# Substitutions at the interface between a nanobody and a GRAM domain-containing protein

The target is a GRAM domain-containing protein from Paenibacillaceae, possibly represented here by a single domain.

Target sequence: MELSPSEYVVKERIPANLFRSVEAVGGRLTITNERLLFTPHMINIQTESVEINMADIVGVEKRNTMGLVPNGIKITNRYGSEFKFVVYKRAQLIELINQYRVYGMSPDSNRIY

Starting nanobody: QWQLVESGGGLVQAGGSLRLSCTASGFTIRNRFMGWYRQTAGNEREWVAFILGGDMTDYADSVKGRFTISRDNAKNTVYLQMNSLKPEDTAVYYCATLDPSSSSSDDPPVYWGQGTPVTVSS

Computed backbone of the complex, before any changes:
Amino acid sequence: MELSPSEYVVKERIPANLFRSVEAVGGRLTITNERLLFTPHMINIQTESVEINMADIVGVEKRNTMGLVPNGIKITNRYGSEFKFVVYKRAQLIELINQYRVYGMSPDSNRIY
Amino acid sequence: QWQLVESGGGLVQAGGSLRLSCTASGFTIRNRFMGWYRQTAGNEREWVAFILGGDMTDYADSVKGRFTISRDNAKNTVYLQMNSLKPEDTAVYYCATLDPSSSSSDDPPVYWGQGTPVTVSS
Repeated sequence: MELSPSEYVVKERIPANLFRSVEAVGGRLTITNERLLFTPHMINIQTESVEINMADIVGVEKRNTMGLVPNGIKITNRYGSEFKFVVYKRAQLIELINQYRVYGMSPDSNRIY
Repeated sequence: QWQLVESGGGLVQAGGSLRLSCTASGFTIRNRFMGWYRQTAGNEREWVAFILGGDMTDYADSVKGRFTISRDNAKNTVYLQMNSLKPEDTAVYYCATLDPSSSSSDDPPVYWGQGTPVTVSS
């Protein structure tokens, strides 16, 4: 993982599953101040990492797996893409994402260098 | 034709153990969400445990440390090992997955087995 000059790791090697339709792809999630990076466990030509820039995130919400389990989150970006993860301690993860996505939001959010 | 068939339920004394099995047919369980739920009379089904890709697992607080979910992909079977059983674990136990026919749904419907009853006597 190559970091930009202003980028630092907030939390790494978070166990996660990314849902692709009915399949749950197991992997690790890394959070930096600038992005989320999901790296699948199963490395092949058709299984690629998923990167979500903090500045592009417009929503992060709890999503119950199968309607009943409080372990899922849904991340929505400004392009309309939705990313459905299952993680441990999802409330902590939501809090972290919300903290760092604010740095890249529009003028409404008081930009800080 | 898809099926989920639970087995291994029965009557057991408090402090005892049971192992439930859920065998799938018509689809493979590899890299699929597989869950165990339970239902007592007059109540909604409650989540017990799940297993995901890479064998990521999680449990309801009421069963942590006592129950273990696992799977055998070669037998297409998910297990629930239930130890240190209590009378409050008495329920019908259901195996569940996301509907195997759903390919594009944002929130695919749940596909349920028929359930296996467990009674824990004091």

The site on the target combines strand residues, including N17, F19, A24 and V86, with loops bearing V22, M66, V69 and Y88. Numbering is sequential along each chain and follows no antibody scheme. All structures, and all gains, losses and neutral effects, are computed rather than measured. Each step makes substitutions in the best nanobody so far, called the parent.

## The CDR2 strand and the nonpolar patch

In step 1, with M56F/D58G, the predicted association with the target seems to hold. F56 keeps the methionine's contacts with target A16, V86, V87 and Y88 and adds P15, while G58 gives up a hydrogen bond to target N71 and packing against Y88. The effects may be small or may cancel, and the parent is retained.

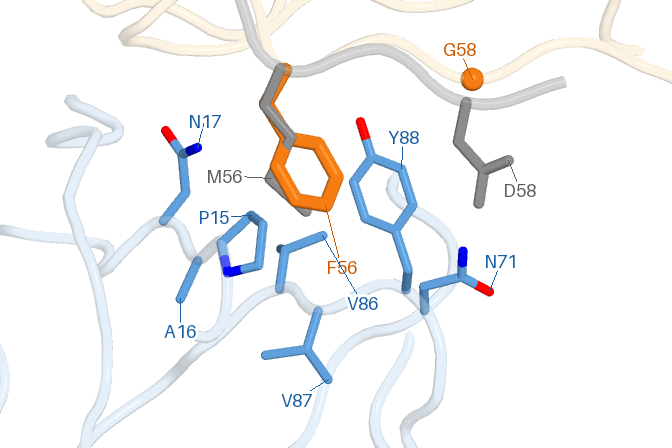
M56F/D58G near target P15, N71 and Y88, with old side chains gray, new ones orange and target residues blue. Throughout, dashed lines are the polar contacts of just the one model drawn; some don't hold up in repeat predictions, and the text doesn't count them.

With L98G in step 2, the nanobody likely ranks far below the parent. The CDR3 leucine lies against target F19, V22 and M66, whereas glycine only grazes M66. Removing the side chain probably leaves this nonpolar patch poorly filled.

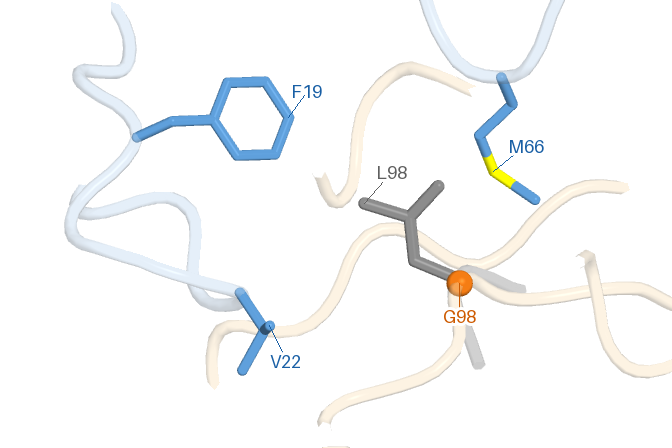
L98G beside target F19, V22 and M66.

Against the same parent, D58Y/L98V in step 3 lowers predicted affinity. Y58 rests on target N71, V86 and Y88 but lacks the hydrogen bond to N71, and the shorter V98 no longer reaches target F19. This agrees with a need for leucine's reach, although the tyrosine may also contribute.

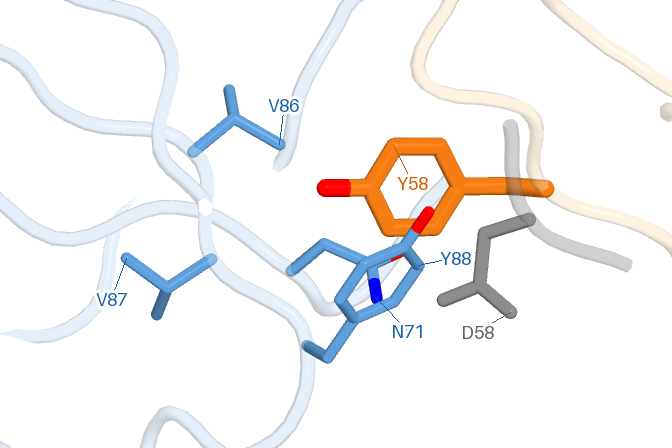
D58Y beside target N71, V86, V87 and Y88.

## CDR1 and the CDR2 turn

The R32G/F33Y variant of step 4 is predicted to associate less readily than the parent. Binder position 32 only brushes target V22 in either form. F33, however, contacts target F19, T65 and M66, and Y33 exchanges all of these for V69, perhaps because its hydroxyl is ill suited to the largely nonpolar patch.

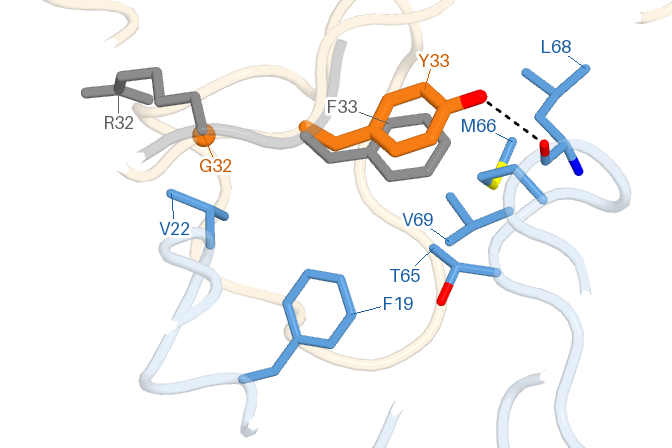
R32G/F33Y with target F19, V22, T65, M66 and V69.

With G53T in step 5, the modelled association improves. T53 preserves the backbone hydrogen bond to target N17, adds a hydrogen bond to the backbone of A24 and packs against G26. A small hydroxyl-bearing side chain appears to suit this exposed stretch of target backbone. The variant becomes the parent.

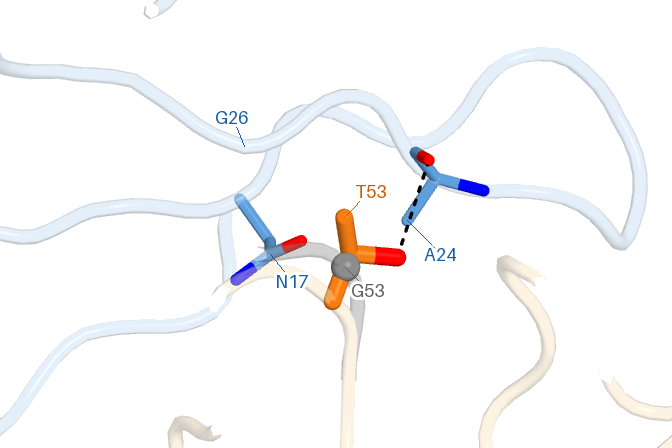
G53T beside target N17, A24 and G26.

## Contacts across the three CDRs

With T53Y/D106N in step 6, the nanobody likely ranks below its new parent. Y53 loses the threonine's hydrogen bonds and scarcely meets target N17, suggesting that the ring fits poorly. In CDR3, N106 replaces a salt bridge to target K84 and a like-charge approach to E82 with hydrogen bonds to both, an exchange whose own value is not isolated.

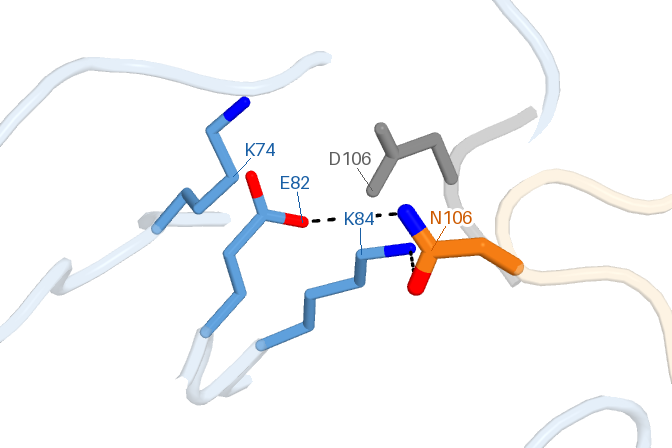
D106N near target K74, E82 and K84.

Relative to the parent, M56L/S103T in step 7 sharply lowers computed affinity. M56 spans target P15, A16, V86, V87 and Y88, but the branched leucine retains only P15 and Y88. T103 also loses the serine's backbone hydrogen bond to target S21, so either substitution could be responsible.

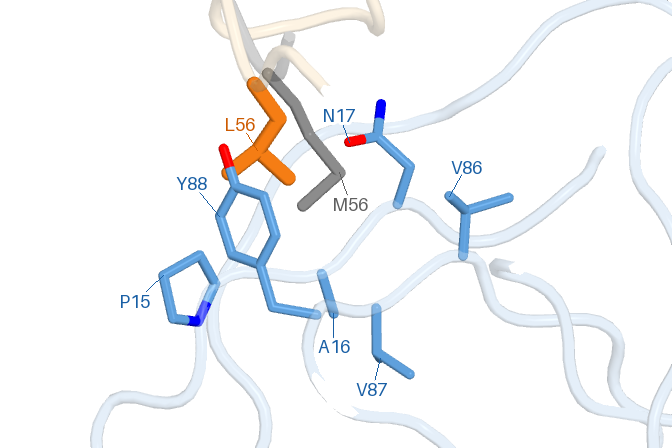
M56L with target P15, A16, V86, V87 and Y88.

The R32F/L52Q variant of step 8 is expected to associate far less readily. In the current parent, R32 forms a salt bridge with target E23, which phenylalanine replaces with packing on V22 and E23. Q52 gains a hydrogen bond to target N17 but loses the leucine's contact with A24. A polar amide beside target V86 may be costly.

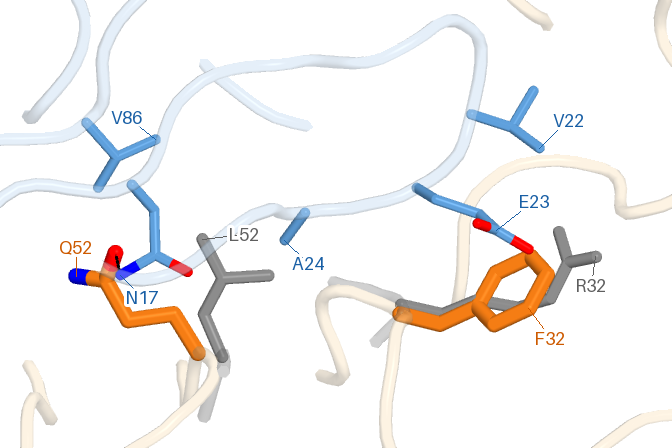
R32F/L52Q among target N17, V22, E23, A24 and V86.

With M56L/S104L in step 9, the predicted association deteriorates greatly. L56 now contacts only target Y88, while binder position 104 remains at the margin of target S21. The salt bridge from R32 to target E23 also disappears. Two large losses sharing M56L suggest that leucine cannot follow this surface as the longer, flexible methionine does.

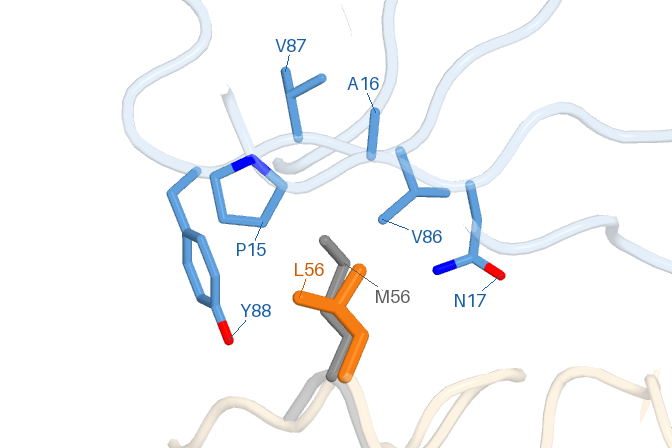
M56L near target P15, A16, N17 and Y88.

With F50Y/G54Y in step 10, the nanobody likely ranks above the parent. Y50 keeps the aromatic contacts with target V69, N71 and V86, and Y54 reaches target G26 and H41, where glycine had no stable contact. Neighbouring T53 rearranges, now packing on target A24 and making new hydrogen bonds to N17 and the backbone of G26. The added surface at position 54 is a plausible cause, but neither substitution is tested alone. Both are carried forward.

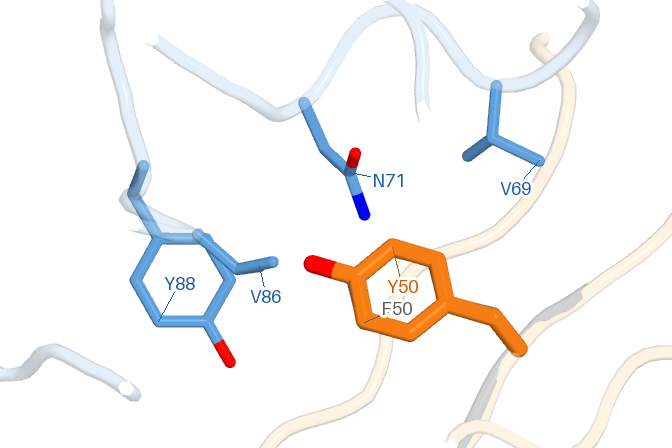
F50Y beside target V69, N71, V86 and Y88.

## CDR3 and the target loop around S21

With this new parent as the baseline, P100F/S104Y in step 11 greatly lowers predicted affinity. F100 gains packing on target F19, S21 and V22, where proline only skimmed V22, and Y104 finds no lasting partner. Binder R32, Y37 and L52 lose packing on target E23, V69 and A24, respectively. Proline may help to shape CDR3 in a way that new local contacts cannot replace.

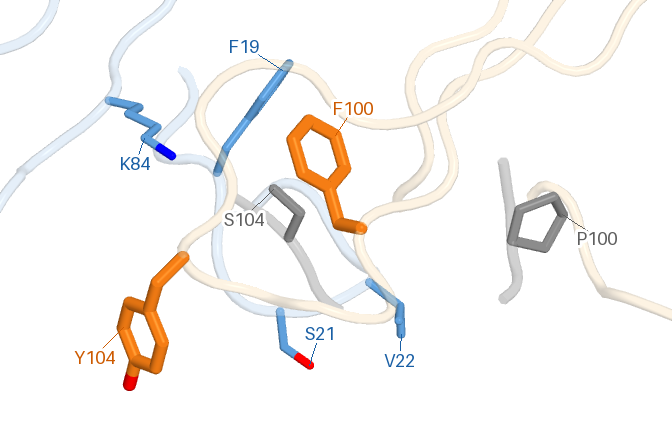
P100F/S104Y near target F19, S21, V22 and K84, with the old binder superimposed on the new pose.

The R32A/S103Q variant of step 12 is predicted to associate about as readily as the parent, which is retained. A32 gives up the salt bridge to target E23, and Q103 loses a marginal contact with target S21. The salt bridge thus seems dispensable, as solvent-exposed charge pairs often are.

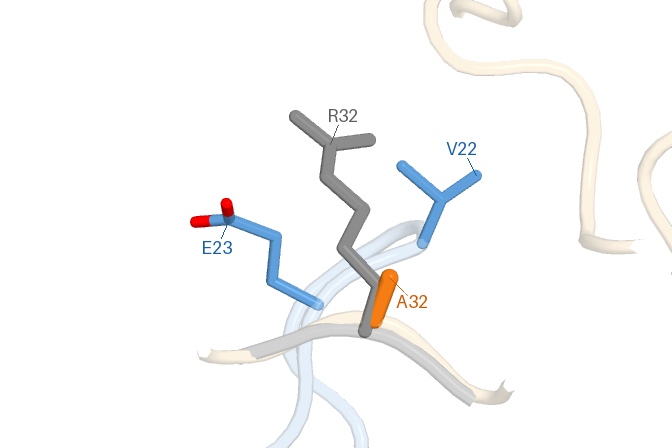
R32A beside target V22 and E23.

With M56Y/P100Y in step 13, the computed association deteriorates severely. The complex cannot be modelled reliably, so contacts offer no explanation. Replacement of binder P100 again accompanies a large loss, although Y56 may share the responsibility.

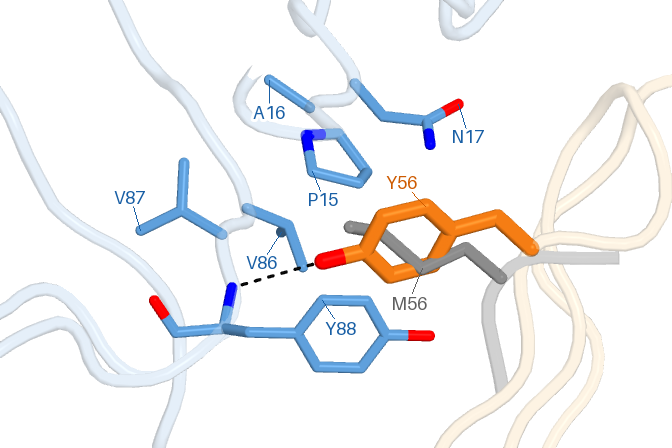
M56Y with target P15, A16, V86, V87 and Y88.

## The CDR2 face and the interface rim

With R32I/Y50L in step 14, the nanobody likely ranks far below the parent. I32 touches target E23 without a salt bridge, while L50 keeps target V69 but trades N71 and V86 for T65. Since loss of the salt bridge is tolerated in step 12, the missing aromatic ring is the more probable cause.

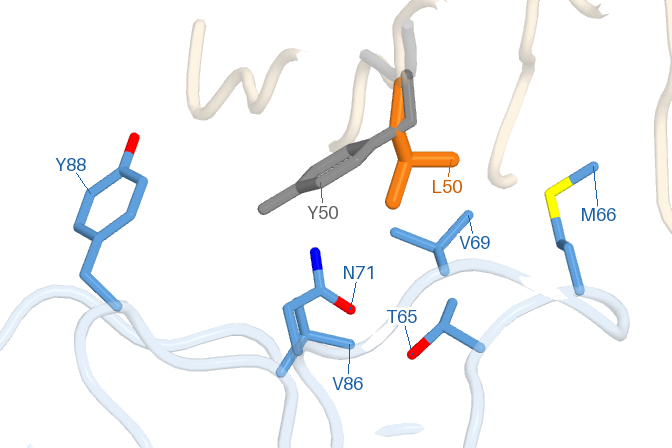
Y50L among target T65, V69, N71 and V86.

In step 15, M56F alone keeps predicted affinity near that of the parent and is not adopted. Phenylalanine covers the same target residues as methionine: P15, A16, V86, V87 and Y88. Set beside the leucine variants, this suggests that reach across the patch matters more than hydrophobicity alone.

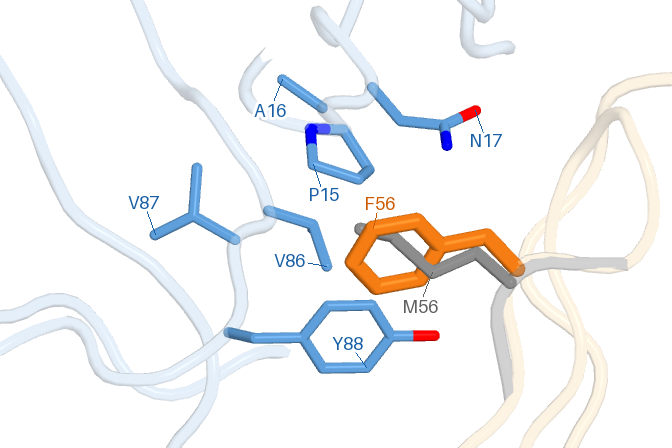
M56F beside target P15, A16, V86, V87 and Y88.

The T53L variant of step 16 is expected to associate less readily than the parent. Leucine keeps the backbone hydrogen bond to target N17 and packs on V25 instead of A24, but loses the other hydrogen bonds to N17 and G26. This single substitution supports a role for the threonine hydroxyl.

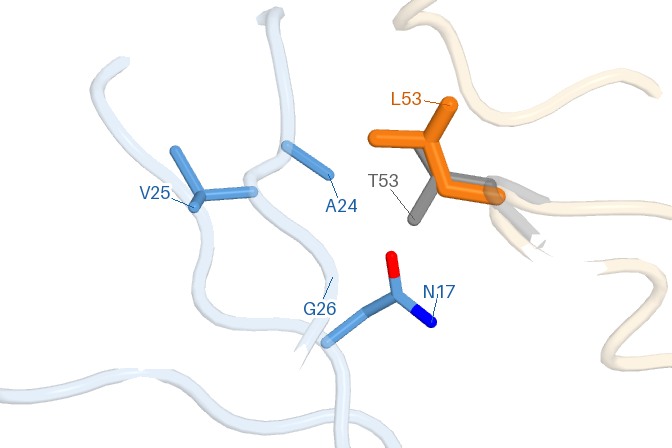
T53L beside target N17, A24, V25 and G26.

With S104T in step 17, the modelled association seems to hold. Both serine and threonine merely graze target S21, so the extra methyl group has little to act on. The parent stays unchanged.

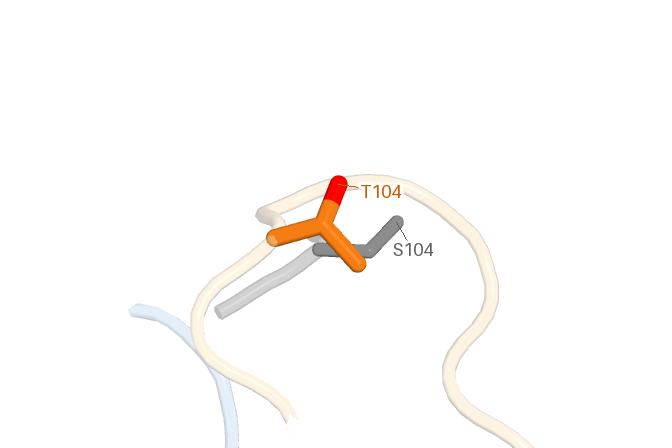
S104T, with no target residue near enough to be drawn.

## The resulting interface

The best design is that of step 10, which carries F50Y/G53T/G54Y and is predicted to rank far above the starting nanobody.

Final sequence: QWQLVESGGGLVQAGGSLRLSCTASGFTIRNRFMGWYRQTAGNEREWVAYILTYDMTDYADSVKGRFTISRDNAKNTVYLQMNSLKPEDTAVYYCATLDPSSSSSDDPPVYWGQGTPVTVSS

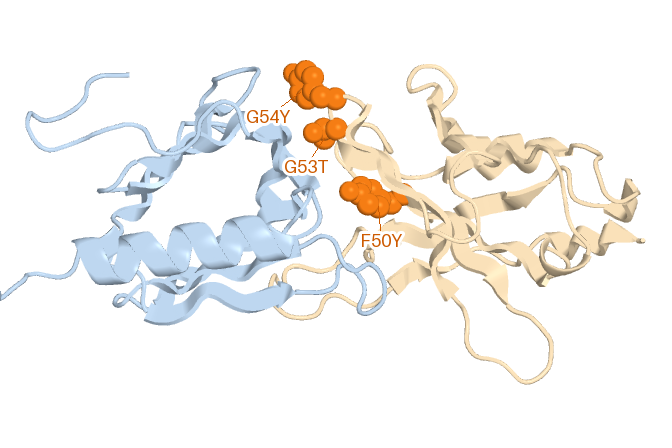
The whole final complex, with the target pale blue, the binder pale orange and the F50Y/G53T/G54Y side chains as orange spheres.

The predictions favor a binder that covers the target's nonpolar surface around F19, V22, M66 and V69 with F33 and L98, supported by framework Y37 and W47. In CDR2 they favor an aromatic ring at position 50, threonine at 53 for hydrogen bonds to target N17 and nearby backbone, and methionine or phenylalanine at 56 to bridge target P15 and V86 to Y88. Leucine at 52 and tyrosine at 54, the latter reaching target H41, also appear favorable, on the evidence of paired substitutions.

The same predictions argue against a shorter side chain at binder position 98 or a bulky one at 53. With less certainty, they disfavor leucine at 50 or 56, tyrosine at 33, glutamine at 52 and aromatic replacements for P100. Binder positions 32, 58, 103 and 104 each tolerate at least one substitution and appear to carry less of the interface.